# Editing a minibinder against an Rrf2 family regulator

The target is an Rrf2 family transcriptional regulator from Alphaproteobacteria.

Target sequence: MFKFSKKMIYAVEAVVYVALHGKTAPVQSRAITGRQQIPERYLEQVLQRLVRCDILKGVRGPRGGYRLARPAERISIGEIVGVIRGLDGGDESNEHESASELGELIVLPIFEGLDREVMERLDRVLVADLLQQAQAGNSDTSDHSASPAQILQRA

Starting minibinder: SSNLSREELLAIVKEFMEYKKAGRPNAFAGLFTLDEIEEILDAVEEYKKEETDGKILDRMDSMVFFLYEVMEEMLQ

The predicted pose of the binder on its target:
């Protein structure tokens, strides 16, 4: 079932921030947390999950941090959301108690279809698309008409 | 270092997964004080460094993300 959560937003922000600022040196988790006032330990768990799923790459040592594991043109927003959502019990069922046959056979498939459509649309949005918006300084031409590019530049 | 052994941590993770499967993850969080939740989180951070079993890592992550959401809601 489709739900947005704060951790999905944090994950997308973190990946985009790493893509924007990580070209010459790895980005430390503390640089990411300074904007959101979230516990660094929590963000670190999000980042480690992204590393395990080949979205980020960890660099060890005192000058370490995070880089993209793949080019920004090869990472979709849907992929990031899917990795994080899988932790919340992203099994096929939204709730784990399916008691009603009407609910399971008629009602639930409608919502599953909508969820699939949303994820397919997110899969078409790339990290590179968000970077292009941020670097262009103009938010009016987004294909998905979602985020002002100026927000990313403030980071 | 944590006060929990790896075996104790894995038993806690297993219990979380049973509560989650039963649709009662908030009841699981209610078993612990905030100090105990922090001890569980410390243990995960320690033992994840050496853990290579992907299923165990997924279960640890699932529990950790849930516990942080509970703590975040309590601190608001």
């Amino acid at each position: 079932m489709f739900k947005f959560s704060k951790k999905m937003i944090y994950a997308v922000e973190a990946v985009v921030y790493v893509a924007l600022h990580g070209k010459t040196a790895p980005v430390q988790s503390r640089a990411i947390t300074g904007r959101q006032q979230i516990p660094e330990r929590y963000l670190e768990q999000v980042l480690q999950r992204l590393v395990r799923c080949d979205i980020l790459k960890g660099v060890r040592g005192p000058r370490g941090g995070y880089r993209l594991a793949r080019p920004a043109e090869r990472i979709s927003i849907g992929e990031i959301v899917g990795v994080i959502r899988g932790l919340d019990g992203g099994d096929e069922s939204n709730e784990h108690e399916s008691a009603s046959e009407l609910g399971e056979l008629i009602v639930l498939p409608i919502f599953e279809g909508l969820d699939r459509e949303v994820m397919e649309r997110l899969d078409r949005v790339l990290v590179a698309d968000l970077l292009q918006q941020a670097q262009a300084g103009n938010s009016d031409t987004s294909d998905h008409s979602a985020s002002p590019a100026q927000i990313l530049q403030r980071a | 270092s944590s006060n929990l052994s790896r075996e104790e941590l894995l038993a806690i993770v297993k219990e979380f997964m049973e509560y989650k499967k039963a649709g009662r993850p908030n009841a699981f969080a209610g078993l612990f004080t905030l100090d105990e939740i922090e001890e569980i989180l410390d243990a995960v951070e320690e033992y994840k460094k050496e853990e290579t079993d992907g299923k165990i890592l997924d279960r640890m992550d699932s529990m950790v993300f849930f516990l942080y959401e509970v703590m975040e809601e309590m601190l608001q």

Every structure and effect on binding described here comes from computation, with nothing measured in the lab.

## Round 1: Ala22 and Leu41

The binder gets proline in place of Ala22, which has no lasting target contact, and phenylalanine in place of Leu41, which grazes the target's Arg41. Predicted binding is weaker, and the variant cannot be placed reliably on the target. Proline may disturb the first helix, or the ring may crowd the third; the pairing leaves this open.

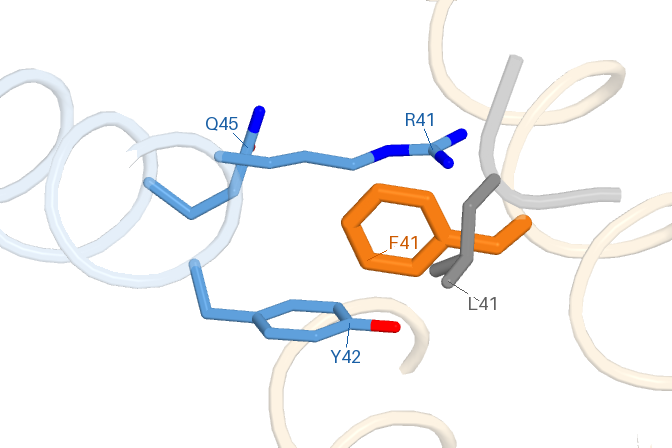
Phenylalanine in place of Leu41 near the target's Arg41, Tyr42 and Gln45, with the old side chain gray, the new one orange and target residues blue. In every panel, a dashed line is a polar contact in that particular model; the discussion ignores those that don't recur across predictions.

## Round 2: Leu57

Serine goes in place of Leu57, which rests against the target's Arg52 from the binder's fourth helix. The variant is a poorer predicted binder, with an uncertain pose. Serine is probably too small and polar to cover the arginine's hydrocarbon stem.

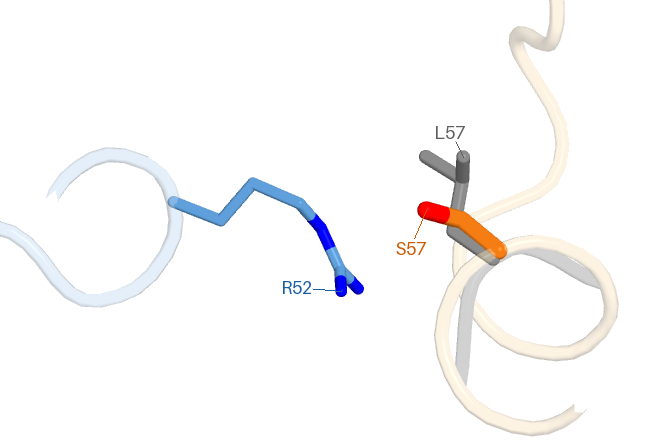
Serine in place of Leu57 by the target's Arg52, with the variant overlaid on the earlier design's pose.

## Round 3: Glu69

Next is alanine in place of Glu69, which forms a salt bridge with the target's Lys7 but also lies near its negatively charged Asp88. Predicted affinity is lower, and no dependable binding mode emerges. The bridge seems to be worth more than relief from the repulsion.

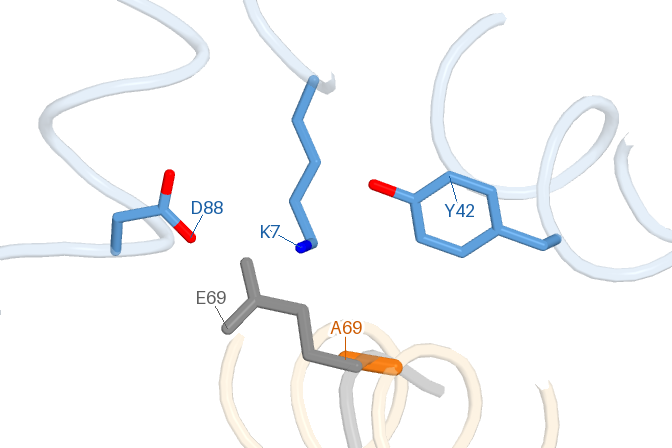
Alanine in place of Glu69, with the target's Lys7, Tyr42 and Asp88.

## Round 4: Glu39

The third helix takes leucine in place of Glu39, which keeps no regular contact with the target. Predicted binding is about the same. Leucine finds no partner either, and the edit is left behind.

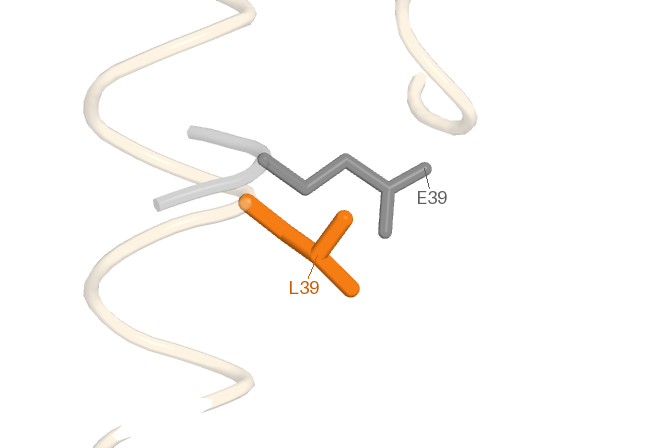
Leucine in place of Glu39, with no target residue near enough to draw.

## Round 5: Asp42

On the same helix, isoleucine in place of Asp42 changes a residue that pairs with the target's Arg41. The edit is computed to be unfavorable, and the pose becomes doubtful. Losing the acid's attraction to the arginine is the likely cost.

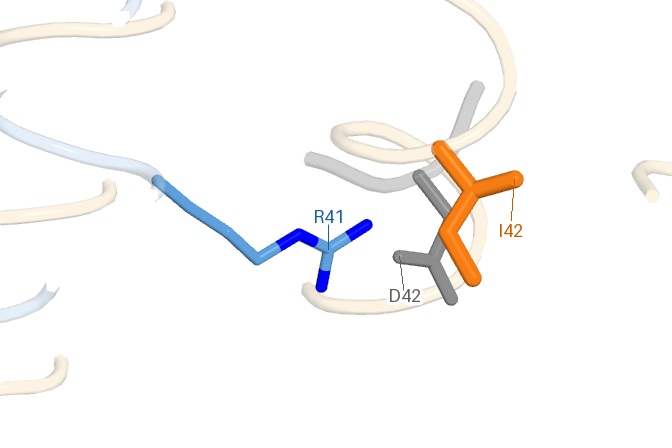
Isoleucine in place of Asp42 beside the target's Arg41.

## Round 6: Glu38

This round tries aspartate in place of Glu38, which only brushes the target's Arg41. The variant is predicted to bind worse and has no trustworthy placement. So faint a contact hardly explains this, though aspartate has less reach and is less comfortable in a helix.

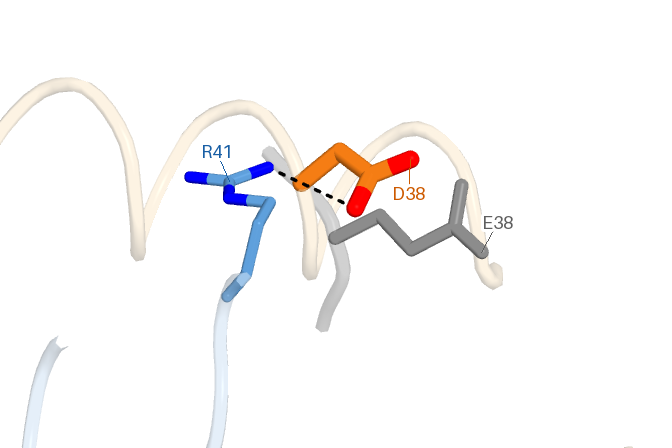
Aspartate in place of Glu38 near the target's Arg41.

## Round 7: Val64

The fourth helix receives isoleucine in place of Val64, which sits against the target's Gln45. Predicted affinity hardly moves. The extra carbon still reaches only Gln45, and valine stays.

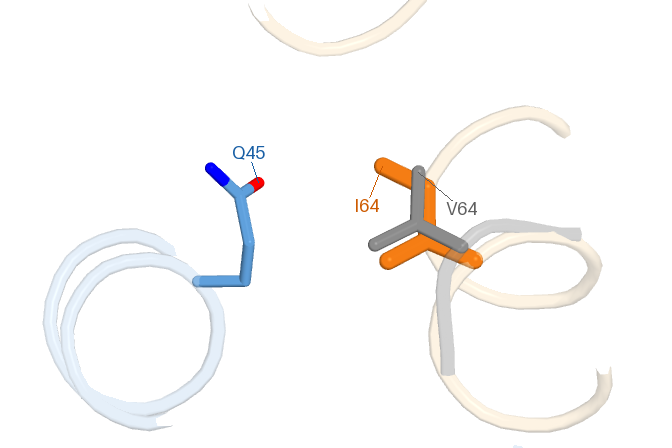
Isoleucine in place of Val64 by the target's Gln45.

## Round 8: Leu31

Glutamine goes in place of Leu31, a second-helix residue with no persistent target contact. The edit is computed to be neutral and is not kept. Glutamine also stays clear of the target.

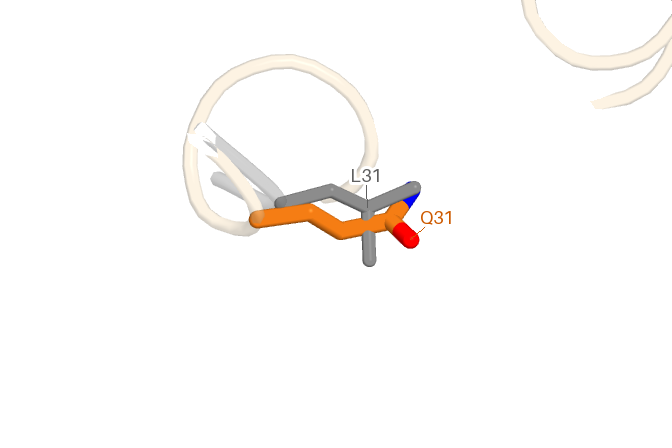
Glutamine in place of Leu31, with no target residue in range.

## Round 9: Pro25

Also in the second helix comes alanine in place of Pro25, which does not engage the target. Predicted binding is essentially unchanged. Alanine adds no contact, so the starting sequence remains the working design.

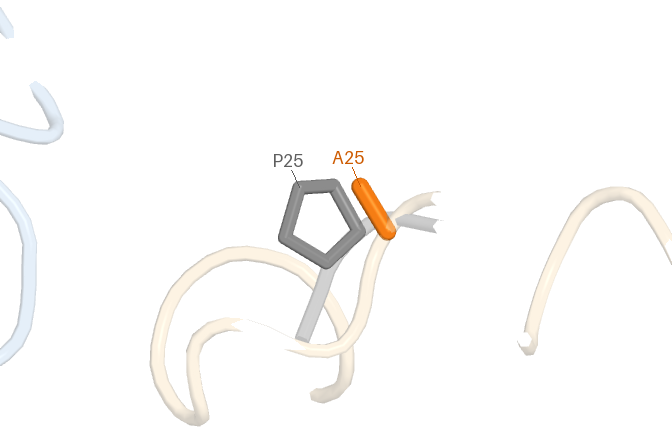
Alanine in place of Pro25, with no target residue close enough to show.

## Round 10: Val64

Now the binder gets tryptophan in place of Val64, whose partner is the target's Gln45. The variant is predicted to bind far better and becomes the working design.

Trp64 lies against the target's Arg41 and Tyr42 as well as Gln45. Nearby, the binder's Leu41 now packs against Arg41, and its Glu69 gains a hydrogen bond to Tyr42. The broad indole ring probably covers surface that neither valine nor isoleucine can reach, and flat aromatic faces suit both arginine and tyrosine as neighbors.

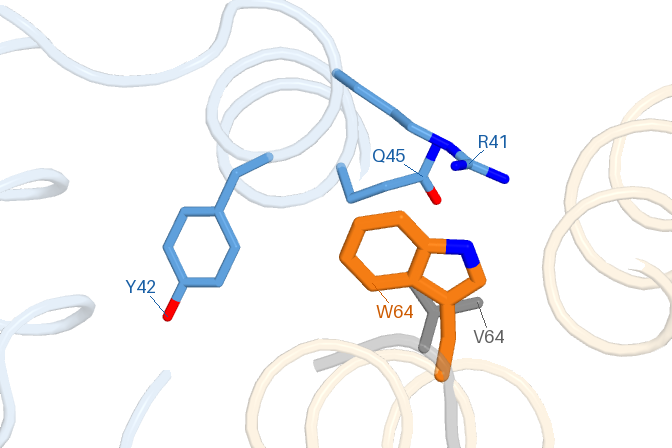
Tryptophan in place of Val64, with the target's Arg41, Tyr42 and Gln45.

## Round 11: Glu36

The third helix takes glutamine in place of Glu36, which has no settled partner on the target. Predicted affinity holds roughly level. Glutamine has no partner either, and the edit is dropped.

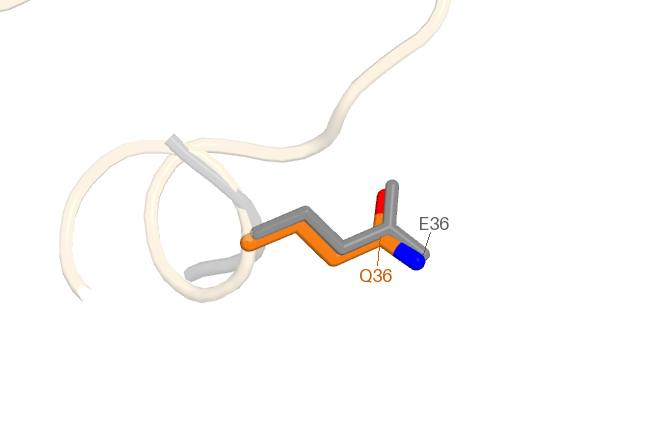
Glutamine in place of Glu36, with no target residue nearby to draw.

## Round 12: Lys48

Glutamine goes in place of Lys48, which hydrogen bonds to the target's Gln45. The result is a comparable predicted binder, and lysine stays. Glutamine keeps the bond, suggesting that it needs no positive charge. The binder's Asp58 loses its salt bridge to the target's Arg52, at no evident net cost.

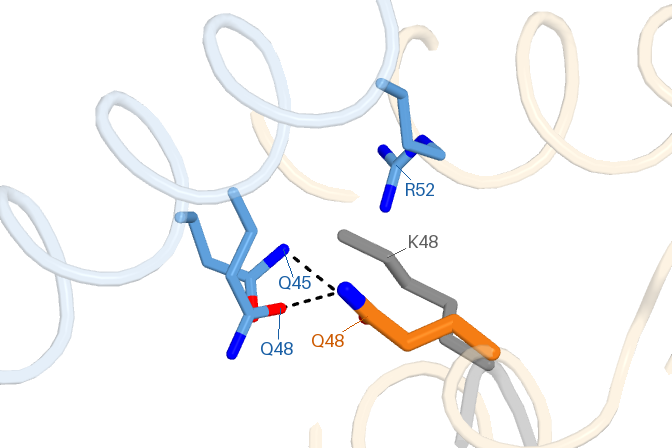
Glutamine in place of Lys48, with the target's Gln45, Gln48 and Arg52.

## Round 13: Lys21 and Phe65

The binder gets histidine in place of Lys21, which skims the target's Asn94, and valine in place of Phe65, which nestles among the target's Lys7, Tyr42, Gln45, Val46 and Leu87. Predicted binding is far weaker.

His21 still skims Asn94, but Val65 reaches only Leu87, and the binder's Ser62 loses its hydrogen bond to that residue's backbone. Removing the ring is the likelier cause, as valine would leave much of the site empty, though neither edit is tried alone.

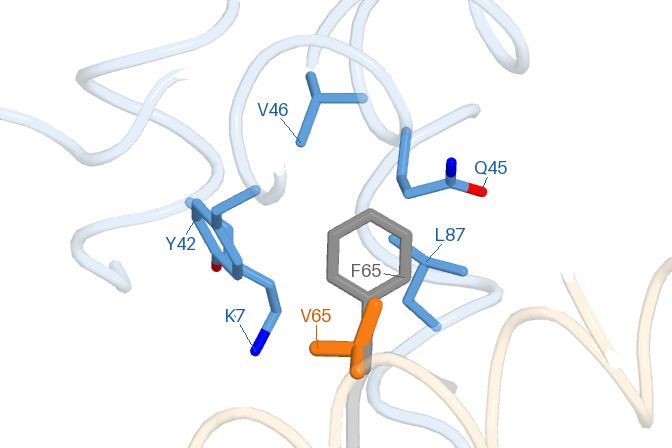
Valine in place of Phe65, with the target's Lys7, Tyr42, Gln45, Val46 and Leu87.

## Round 14: Trp64

Next comes phenylalanine in place of Trp64, which spans the target's Arg41, Tyr42 and Gln45. The edit is computed to be unfavorable. Phe64 touches only Gln45, as valine and isoleucine do. Being aromatic is apparently not enough here without tryptophan's breadth.

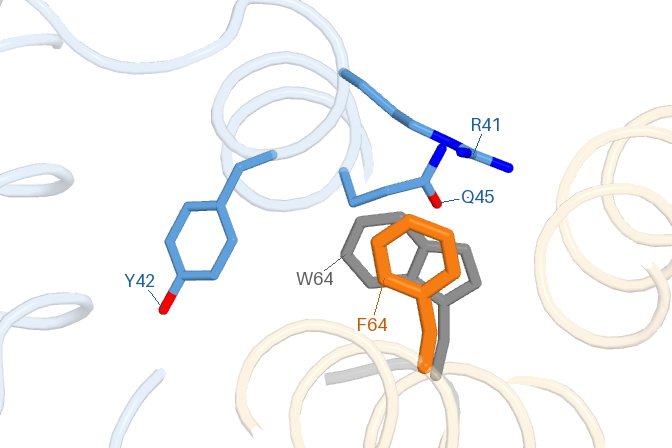
Phenylalanine in place of Trp64, with the target's Arg41, Tyr42 and Gln45.

## Round 15: Asp58 and Ser62

This round puts glutamine in place of Asp58, which bridges to the target's Arg49 and Arg52, and tyrosine in place of Ser62, which hydrogen bonds to the backbone of its Leu87. Predicted affinity is lower.

Gln58 merely grazes the target's Gly86 and Asp91, while Tyr62 leans on its Asp88 and Gly89. The new packing may not repay the lost salt bridges and hydrogen bond, but the blame cannot be divided between the edits.

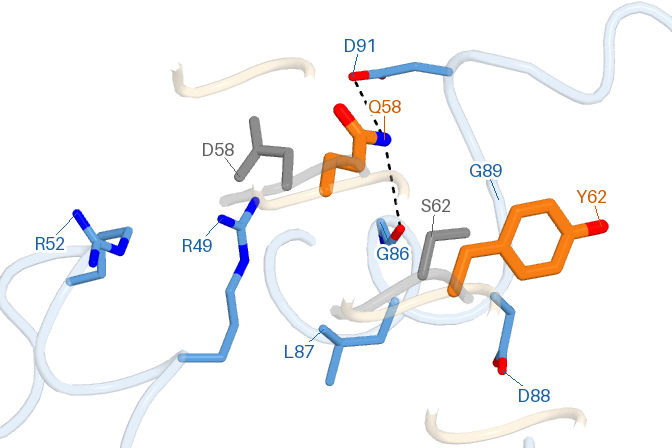
Glutamine in place of Asp58 and tyrosine in place of Ser62, with target residues including Arg49, Arg52, Leu87, Asp88 and Gly89.

## Round 16: Glu45

Aspartate goes in place of Glu45, which both packs against the target's Arg41 and forms a salt bridge with it. The variant is predicted to bind worse. Asp45 keeps the bridge and adds a hydrogen bond to the target's Gln45, but neither it nor the binder's Leu41 now packs against Arg41. Glutamate's length seems to matter along with its charge.

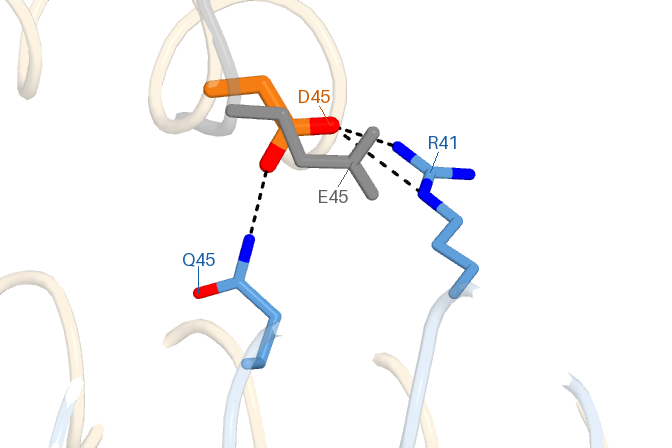
Aspartate in place of Glu45, with the target's Arg41 and Gln45.

## Round 17: Lys20 and Asp58

The edits are glutamate in place of Lys20, now lightly touching the target's Leu87, Asp88 and Gly90, and glutamate in place of Asp58, the partner of its Arg49 and Arg52. This is a poorer predicted binder.

Glu20 loses touch with the target, Glu58 pairs only with Arg49, and the binder's Asp61 loses its own bridge to Arg49. The longer acid may displace its neighbor, or the charge reversal may be unwelcome near the target's Asp88.

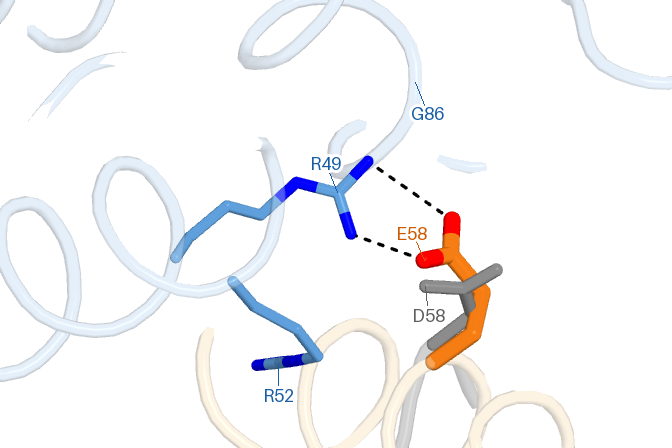
Glutamate in place of Asp58, with the target's Arg49, Arg52 and Gly86.

## Round 18: Tyr68

Phenylalanine goes in place of Tyr68, which lies against the target's Arg41 and Tyr42. Predicted binding stays much the same, and the edit is not adopted. Phe68 keeps both contacts and also meets the target's Pro39, so the hydroxyl appears dispensable.

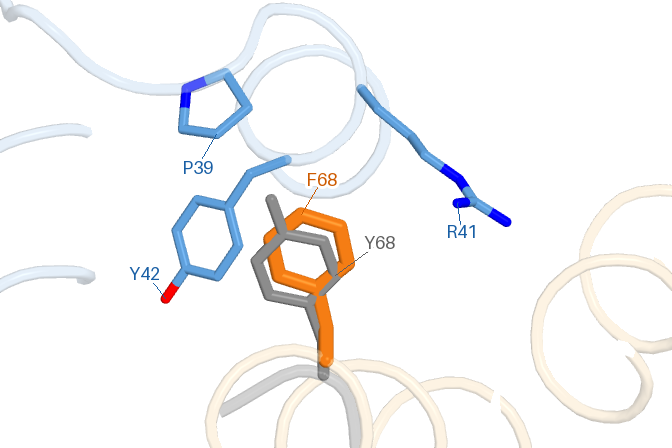
Phenylalanine in place of Tyr68, with the target's Pro39, Arg41 and Tyr42.

## Round 19: Pro25 and Ser62

The binder gets alanine in place of Pro25, still out of contact, and arginine in place of Ser62, which bonds to the backbone of the target's Leu87. Predicted binding is stronger, and both edits enter the working design.

Arg62 packs against Leu87 and hydrogen bonds to the backbone of the target's Gly86 and Gly89. Its long, positive side chain plausibly suits the carbonyls exposed where a target helix gives way to a loop. The gain comes although the binder's Asp58 loses its bridge to the target's Arg52 and the binder's Lys48 now sits near that like charge. Ala25 makes no contact and was neutral in round 9, so arginine is the probable source, though it is never tried alone.

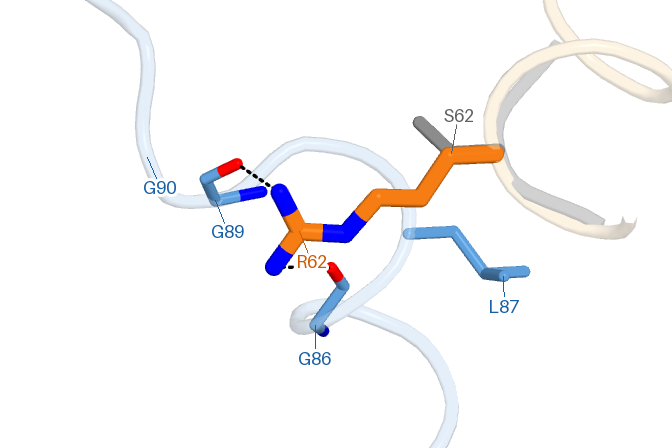
Arginine in place of Ser62, with the target's Gly86, Leu87, Gly89 and Gly90.

## The resulting design

The best design overall carries Ala25, Arg62 and Trp64. It is predicted to bind far better than the starting sequence, with a confidently modelled interface.

Final sequence: SSNLSREELLAIVKEFMEYKKAGRANAFAGLFTLDEIEEILDAVEEYKKEETDGKILDRMDRMWFFLYEVMEEMLQ

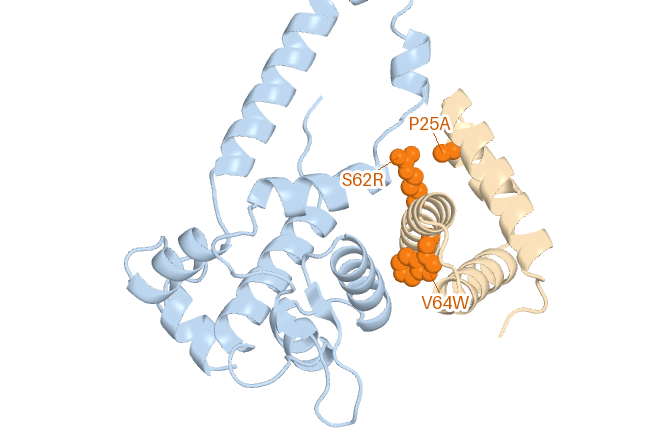
The final complex, with the target pale blue, the binder pale orange and side chains that differ from the start as orange spheres.

## What this target wants

The predictions favor large rings on the binder's fourth helix. Position 64 does best with tryptophan, spanning the target's Arg41, Tyr42 and Gln45. Phe65 appears to fill the neighboring site by the target's Val46 and Leu87, while position 68 accepts tyrosine or phenylalanine.

Around these rings, the predictions favor acids facing the target's positive charges: Glu38, Asp42 and Glu45 at Arg41, Asp58 at Arg49, and Glu69 at Lys7. The binder's Asp61, never edited, pairs with Arg49 and Arg52. Leucine at binder position 57 covers Arg52, arginine at 62 seems to suit the target's backbone from Gly86 to Gly89, and lysine or glutamine at 48 can bond to Gln45.

They disfavor shrinking the rings or Leu57, removing the acids at 42 and 69, and shortening those at 38 and 45. The edits tried away from the interface, at binder positions 25, 31, 36 and 39, make little predicted difference on their own.